The target is a sulfotransferase domain-containing protein from a viral metagenome.

Target sequence: MIILLGMPKSGTSSFQTLFKKLGYKSYHWTKNGKHIGKMIENNKKNKKPLLCDFLDTDVITQMDVCINKDNCYWPQISDYKQMIKENPDAIFILNKRNPKELLSSFKRWGNLDKRLFTYNPEIIDDKTDDGFIEFVDNFYLEIESYFEERQHLKFISYDLINDKIEKLKTYIDIKNIKILPKMNVN

Starting minibinder: QNYNFEDLSPEDQLIILEVGKESAVDSFTGYIGWLEDEGLLDEAAKYKRMMDEVKRRYEEVMAKIRQ

This is the structural model for those sequences.
Amino acid sequence: MIILLGMPKSGTSSFQTLFKKLGYKSYHWTKNGKHIGKMIENNKKNKKPLLCDFLDTDVITQMDVCINKDNCYWPQISDYKQMIKENPDAIFILNKRNPKELLSSFKRWGNLDKRLFTYNPEIIDDKTDDGFIEFVDNFYLEIESYFEERQHLKFISYDLINDKIEKLKTYIDIKNIKILPKMNVN
Amino acid sequence: QNYNFEDLSPEDQLIILEVGKESAVDSFTGYIGWLEDEGLLDEAAKYKRMMDEVKRRYEEVMAKIRQ
Repeated sequence: MIILLGMPKSGTSSFQTLFKKLGYKSYHWTKNGKHIGKMIENNKKNKKPLLCDFLDTDVITQMDVCINKDNCYWPQISDYKQMIKENPDAIFILNKRNPKELLSSFKRWGNLDKRLFTYNPEIIDDKTDDGFIEFVDNFYLEIESYFEERQHLKFISYDLINDKIEKLKTYIDIKNIKILPKMNVN
Repeated sequence: QNYNFEDLSPEDQLIILEVGKESAVDSFTGYIGWLEDEGLLDEAAKYKRMMDEVKRRYEEVMAKIRQ
């Protein structure tokens, strides 16, 4: 199983397109009309394995949900350690984006920065643009450090600007695909 | 590095459009939810109509490719 741990707006659509082209059963944001983040949250609340509804799934490219105050859950932020411990044979990809560019994208995509802060007030102390940038930098460093101490786990830190698709070849057969698909359609 | 959408196979074009449609629905759904939580129900209804139109446009283009 391949699990992306990046924030939304970190190339998740490009990775979804890639894995679908490779023939994977890949899900982005929803699975069969249900929000993946809500399914994971319910499993956590019921003390079940976080991904127990995904045994037939090859890839999850975006697992968070943030629609309204009752449906906002970011398992890559709050529960990535449990997810990794429960899935030690999985391939984890941290898809990283420049935090300033990420913030700009969050603002354009339904004020996602404000929704994150409003619905999860405990996650970020400094609710400014600079506070967001620092939070994202710390989020990346925290996950990278967790895997650096656990080198038996399968992990790829992928920088959307500086890395090329060949970096995935460590664990993933990318066949003849030469570039990460761009999501510029119509 | 860049590829032209028109040069892709119909199968690849449909994959890209389906993912693009889902991403647009994600953005609209989040903003509609934010507006509803703020009590801005008329504005939320406007964005819901916009989302429905975007979905229809994606579906029209995909249907033409399947022909």

All structures and binding outcomes here are computational predictions, not measurements.

## Round 1

Q: Binder V19 rests against target S13, Q16 and M183, while binder N2 and G33 only graze the target. What do N2L, V19N and G33R do together?

A: The modelled interaction gets much weaker, with no reliable pose, so the starting design remains the parent. Added polarity at 19 or bulk at 33 could be responsible, but the effects cannot be separated.

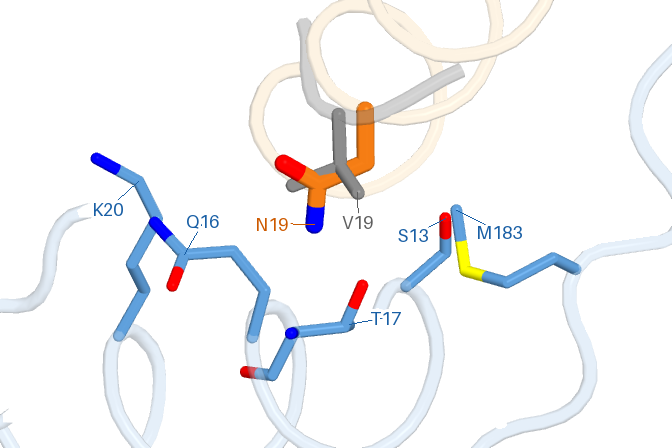
V19N overlaid on the parent's pose near target S13, Q16 and M183, with the old side chain gray, the new one orange and target residues blue. Each close-up shows one of several predicted models, with close polar atoms joined by dashes; some don't hold up in repeat predictions, and the text doesn't count them.

## Round 2

Q: Binder D37, on the first helix, hydrogen-bonds to target Y119 and the backbone of K69. How does D37Q fare?

A: It is predicted to be tolerated, with no real change, and the parent stays. Glutamine loses both bonds but lies against Y119, which may compensate.

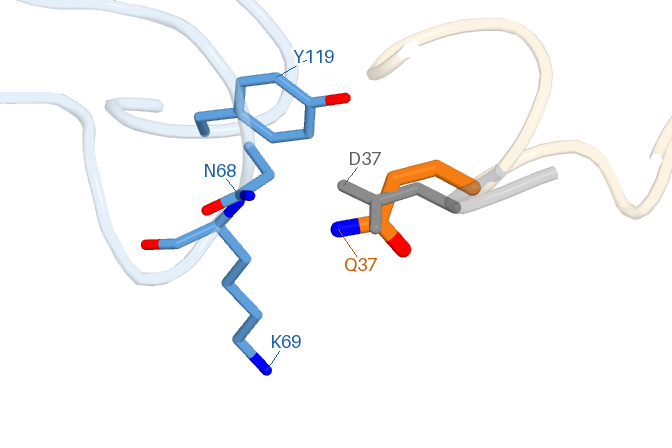
D37Q beside target N68, K69 and Y119.

## Round 3

Q: Binder S27 sits against W109 in a target loop. What follows from S27D?

A: The modelled interaction gets stronger, and this becomes the parent. Aspartate keeps the W109 contact and adds a salt bridge to target K9. That charge pairing probably outweighs the loss of binder S23's hydrogen bond to target S13.

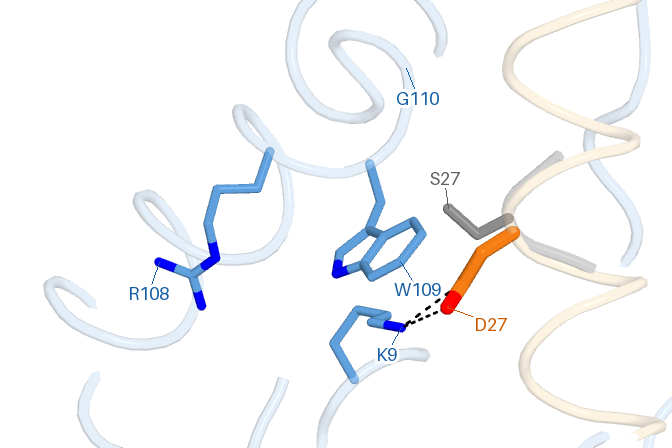
S27D with target K9, R108, W109 and G110.

## Round 4

Q: Binder E38, on the first helix, has no lasting contact with the target. Does E38Q matter?

A: The mutation is predicted to be advantageous and is carried forward. Glutamine removes a negative charge but makes no stable contact either, so the contacts leave the gain unexplained.

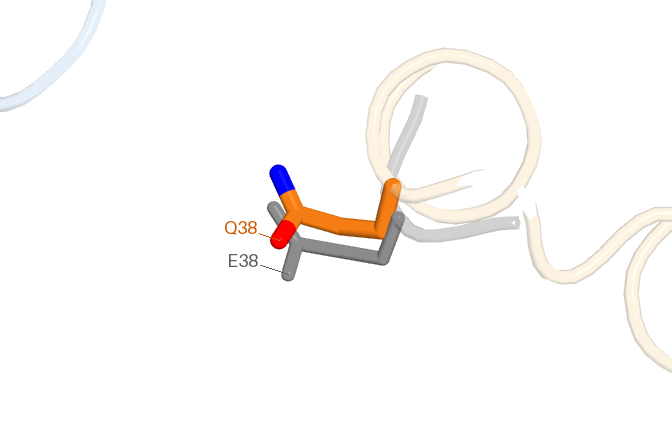
E38Q, with no target residue near enough to draw.

## Round 5

Q: Binder I15 nestles against T17, K20 and K21 on a target helix. What is the effect of I15F?

A: It is predicted to be severely damaging, and the parent is kept. No dependable pose emerges. Both residues are hydrophobic, so shape is the likely problem: a rigid ring may not fit where isoleucine does.

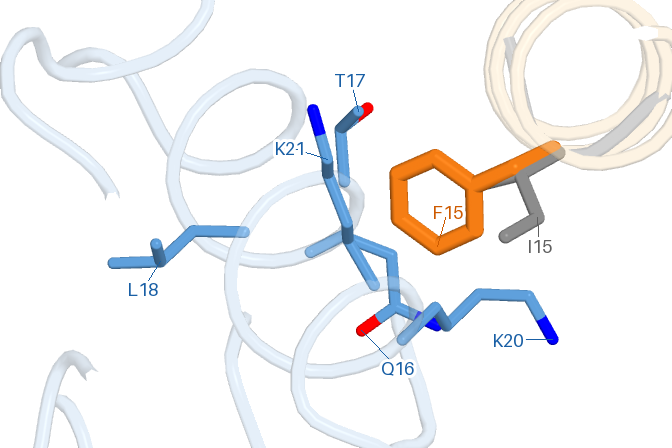
I15F overlaid on the parent's pose near target T17, K20 and K21.

## Round 6

Q: Binder E22 touches target H28 and hydrogen-bonds to T30, including its backbone. What happens with E22R?

A: The modelled interaction weakens sharply, and the mutation is dropped. The binder can no longer be placed with confidence. Arginine is longer and oppositely charged, and probably suits this polar site poorly on both counts.

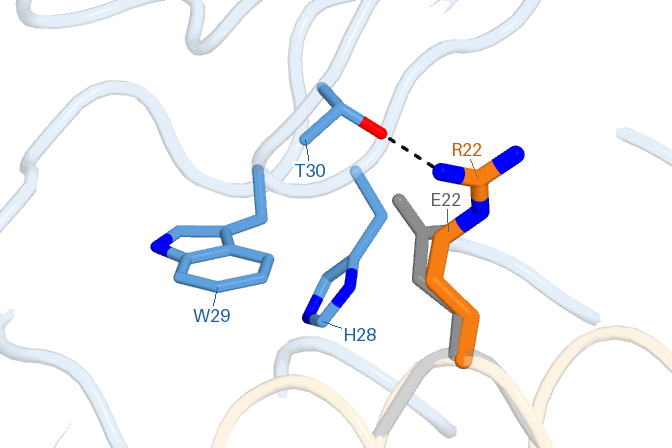
E22R beside target H28, W29 and T30.

## Round 7

Q: Binder D26 lies against target W29 and hydrogen-bonds to Q62. How does D26N compare?

A: Predicted to be advantageous, it gives the next parent. Asparagine still lies against W29 and now hydrogen-bonds to it instead of Q62. Since size hardly changes, a neutral residue may simply be more comfortable than a charge beside this aromatic ring.

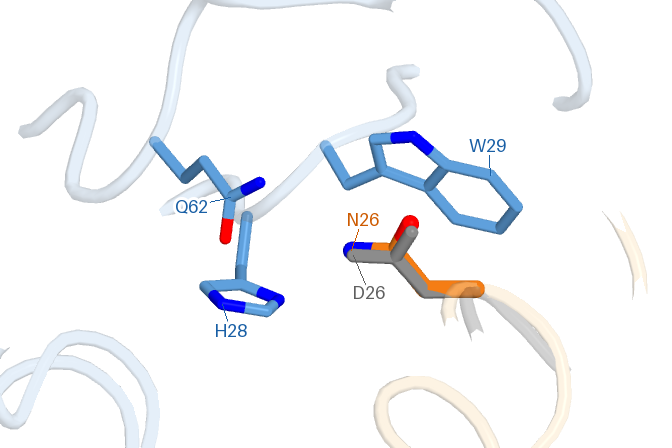
D26N with target H28, W29 and Q62.

## Round 8

Q: Binder D27 pairs with target K9 and touches W109. What does D27T do?

A: The modelled interaction gets weaker, so aspartate stays. Threonine retains the W109 contact but cannot form the salt bridge. Both serine and threonine fall short of aspartate, suggesting that the negative charge is what counts.

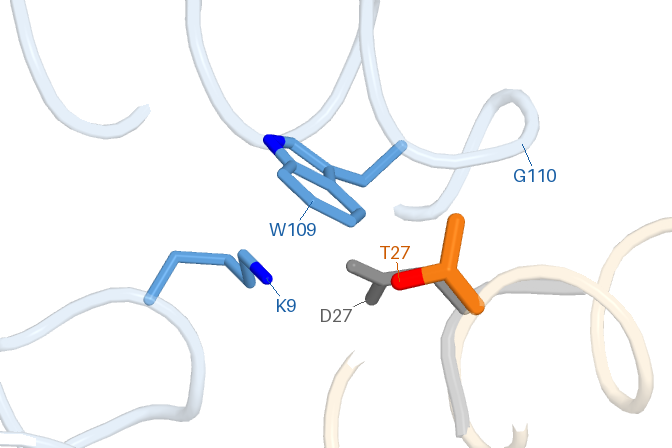
D27T near target K9, W109 and G110.

## Round 9

Q: Binder G33 brushes target I67, N68 and Y119. What comes of G33E?

A: The prediction is a heavily damaging change, and the parent stands. Glutamate meets I67, but binder E22 loses its contacts with target H28, and binder V25 loses target W29. A large side chain here may push the helix out of position.

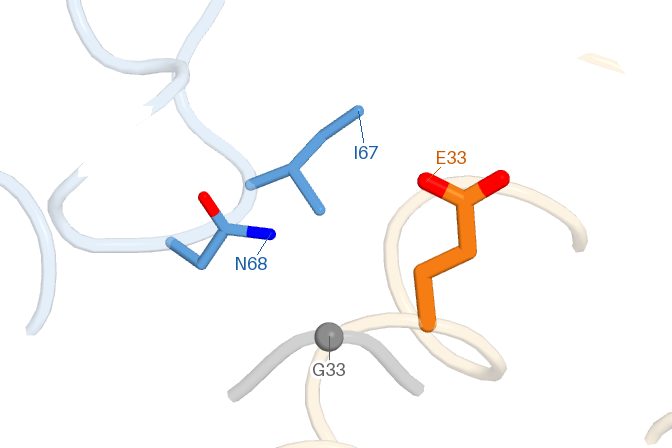
G33E beside target I67 and N68.

## Round 10

Q: Binder V19 fits against target S13, Q16 and M183. How does V19L fare?

A: The modelled interaction becomes far weaker, and valine is retained. No reliable pose is found. Leucine is also hydrophobic but reaches farther, which suggests a site with little room to spare.

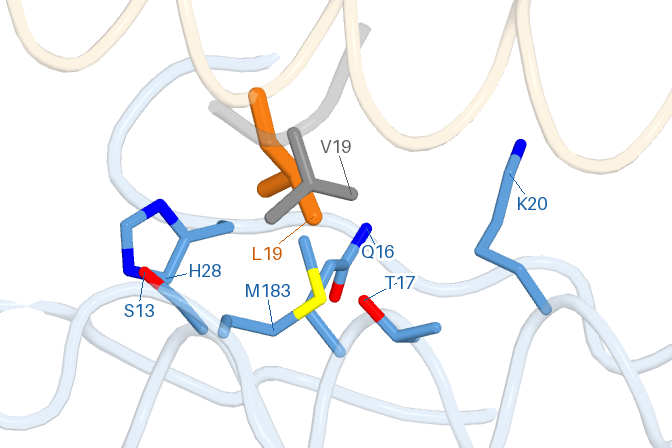
V19L among target S13, Q16, H28 and M183.

## Round 11

Q: Binder I16 touches target M183, binder E22 bonds to H28 and T30 while touching W29, and binder G30 skims C66, I67 and R115. What do I16V, E22D and G30S do together?

A: The set is predicted to be tolerated without a gain, leaving the parent unchanged. V16 still reaches M183, while the shorter D22 loses both hydrogen bonds and only grazes W29. S30 bonds to the backbone of target C66, and binder W34 gains a backbone-to-backbone bond with target I67. These gains may offset the losses.

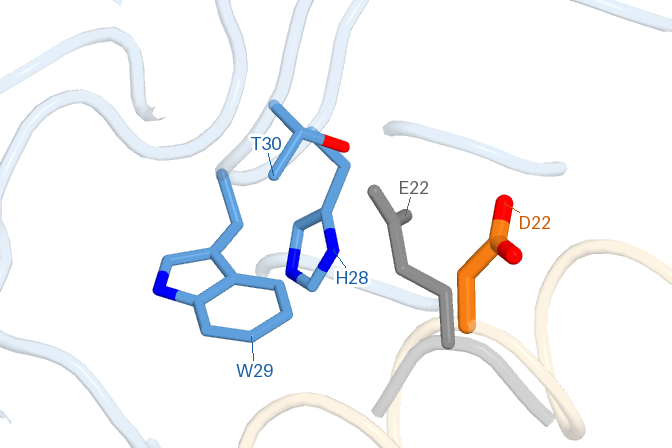
E22D beside target H28, W29 and T30.

## Round 12

Q: Binder Q1 touches target K178, binder V19 meets S13, Q16 and M183, and binder D37 touches N68 and bonds to K69 and Y119. What follows from Q1L, V19E and D37F?

A: The modelled interaction gets much weaker, and none is kept. L1 has only glancing contacts, and F37 trades its hydrogen bonds for packing against target K69, T118 and Y119. E19 bonds to target S13 and H28, while binder E22 loses its H28 bond. Crowding a charge into position 19 may cost more than the new bonds repay, though no single mutation can be blamed.

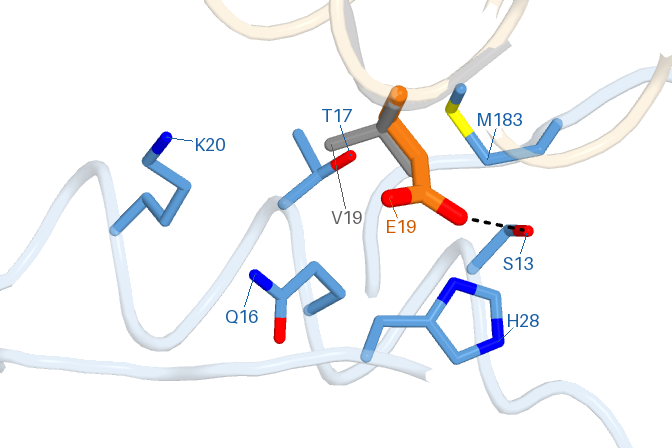
V19E among target S13, Q16, H28 and M183.

## Round 13

Q: With binder V19 still against target S13, Q16 and M183, what does V19Y do?

A: It is predicted to be strongly damaging and is discarded. No trustworthy pose results. As with leucine, the likely cause is too much bulk for a site that accommodates valine.

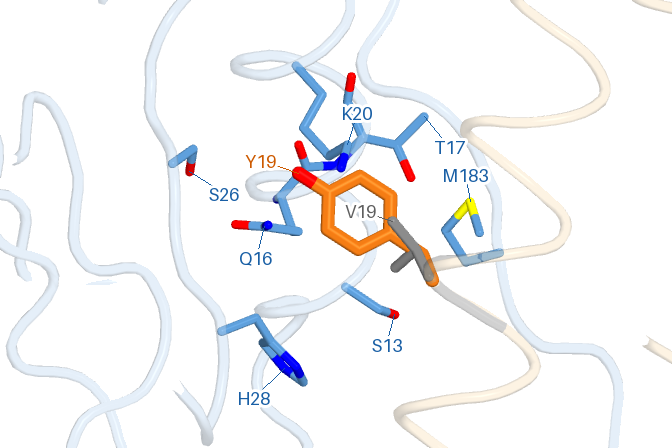
V19Y overlaid on the parent's pose near target S13, Q16, H28 and M183.

## Round 14

Q: Binder N26 touches and hydrogen-bonds to target W29, while V61 and I65, on the binder's second helix, make no lasting target contact. What about N26M, V61A and I65V?

A: Together they strengthen the modelled interaction, and all three enter the parent. Methionine gives up the hydrogen bond but spreads across target H28, W29 and Q62; A61 and V65 still make no stable contact. A flexible, nonpolar chain plausibly suits those rings, although its contribution is not isolated.

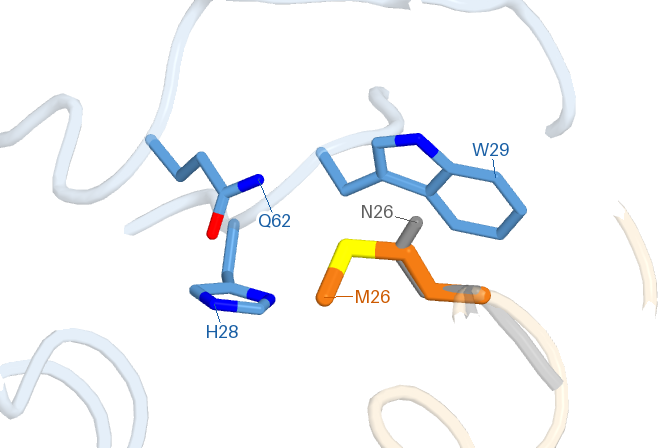
N26M with target H28, W29 and Q62.

## Round 15

Q: Binder T29 contacts target W29 and I67. How does T29I fare?

A: A weaker interaction is predicted, so threonine remains. Isoleucine touches the same two residues, but binder V25 loses contact with target W29. The extra bulk may disturb the neighbouring fit.

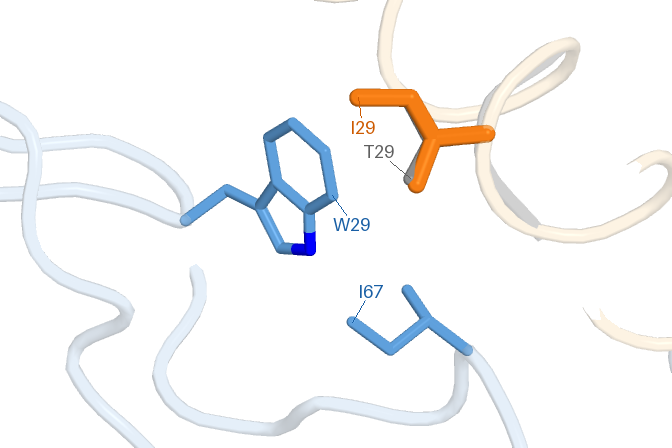
T29I beside target W29 and I67.

## Round 16

Q: Binder L17 has no lasting target contact, binder E22 bonds to H28 and T30, and binder W34 lies across K114, R115, T118 and Y119. What do L17R, E22R and W34L do together?

A: They are predicted to be very damaging, leave no reliable pose and are not kept. E22R had a similar effect alone and could account for this. Leucine at 34 would probably cover less of the target helix, but its cost is unknown.

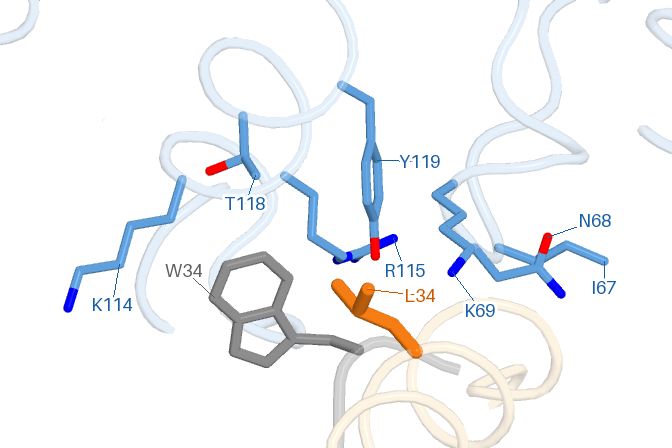
W34L overlaid on the parent's pose near target K114, R115, T118 and Y119.

## The resulting design

The best design comes from round 14 and carries D26M, S27D, E38Q, V61A and I65V. Its modelled interaction is much stronger than the starting design's, and its interface is predicted with confidence.

Final sequence: QNYNFEDLSPEDQLIILEVGKESAVMDFTGYIGWLEDQGLLDEAAKYKRMMDEVKRRYEEAMAKVRQ

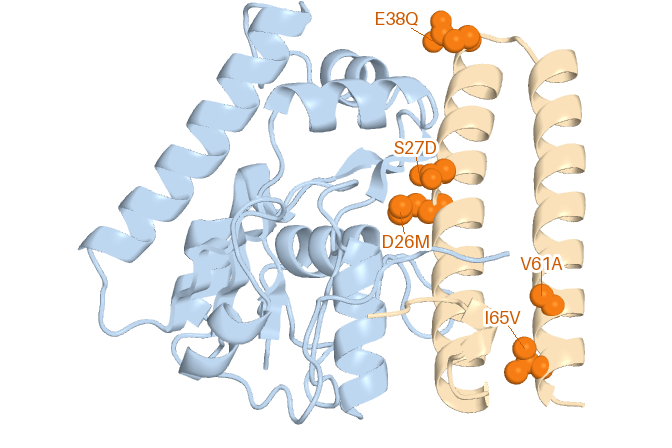
The final complex, with the target pale blue, the binder pale orange and side chains that differ from the start as orange spheres.

The predictions favor a closely fitted first helix. They prefer compact hydrophobic residues at binder positions 15 and 19: isoleucine against target T17, K20 and K21, and valine against S13, Q16 and M183. Position 27 does best with a negative charge facing target K9. Position 26 favors a neutral residue beside target W29, with methionine present in the best combination. Position 22 suits an acid near target H28 and T30, and Q38 is preferred to glutamate for reasons that remain unclear.

Binder W34 covers the target helix around R115, though it is never tested alone, and position 37 accepts aspartate or glutamine beside target Y119. The predictions argue against extra bulk at binder positions 15, 19, 29 and 33, arginine at 22, and loss of the charge at 27.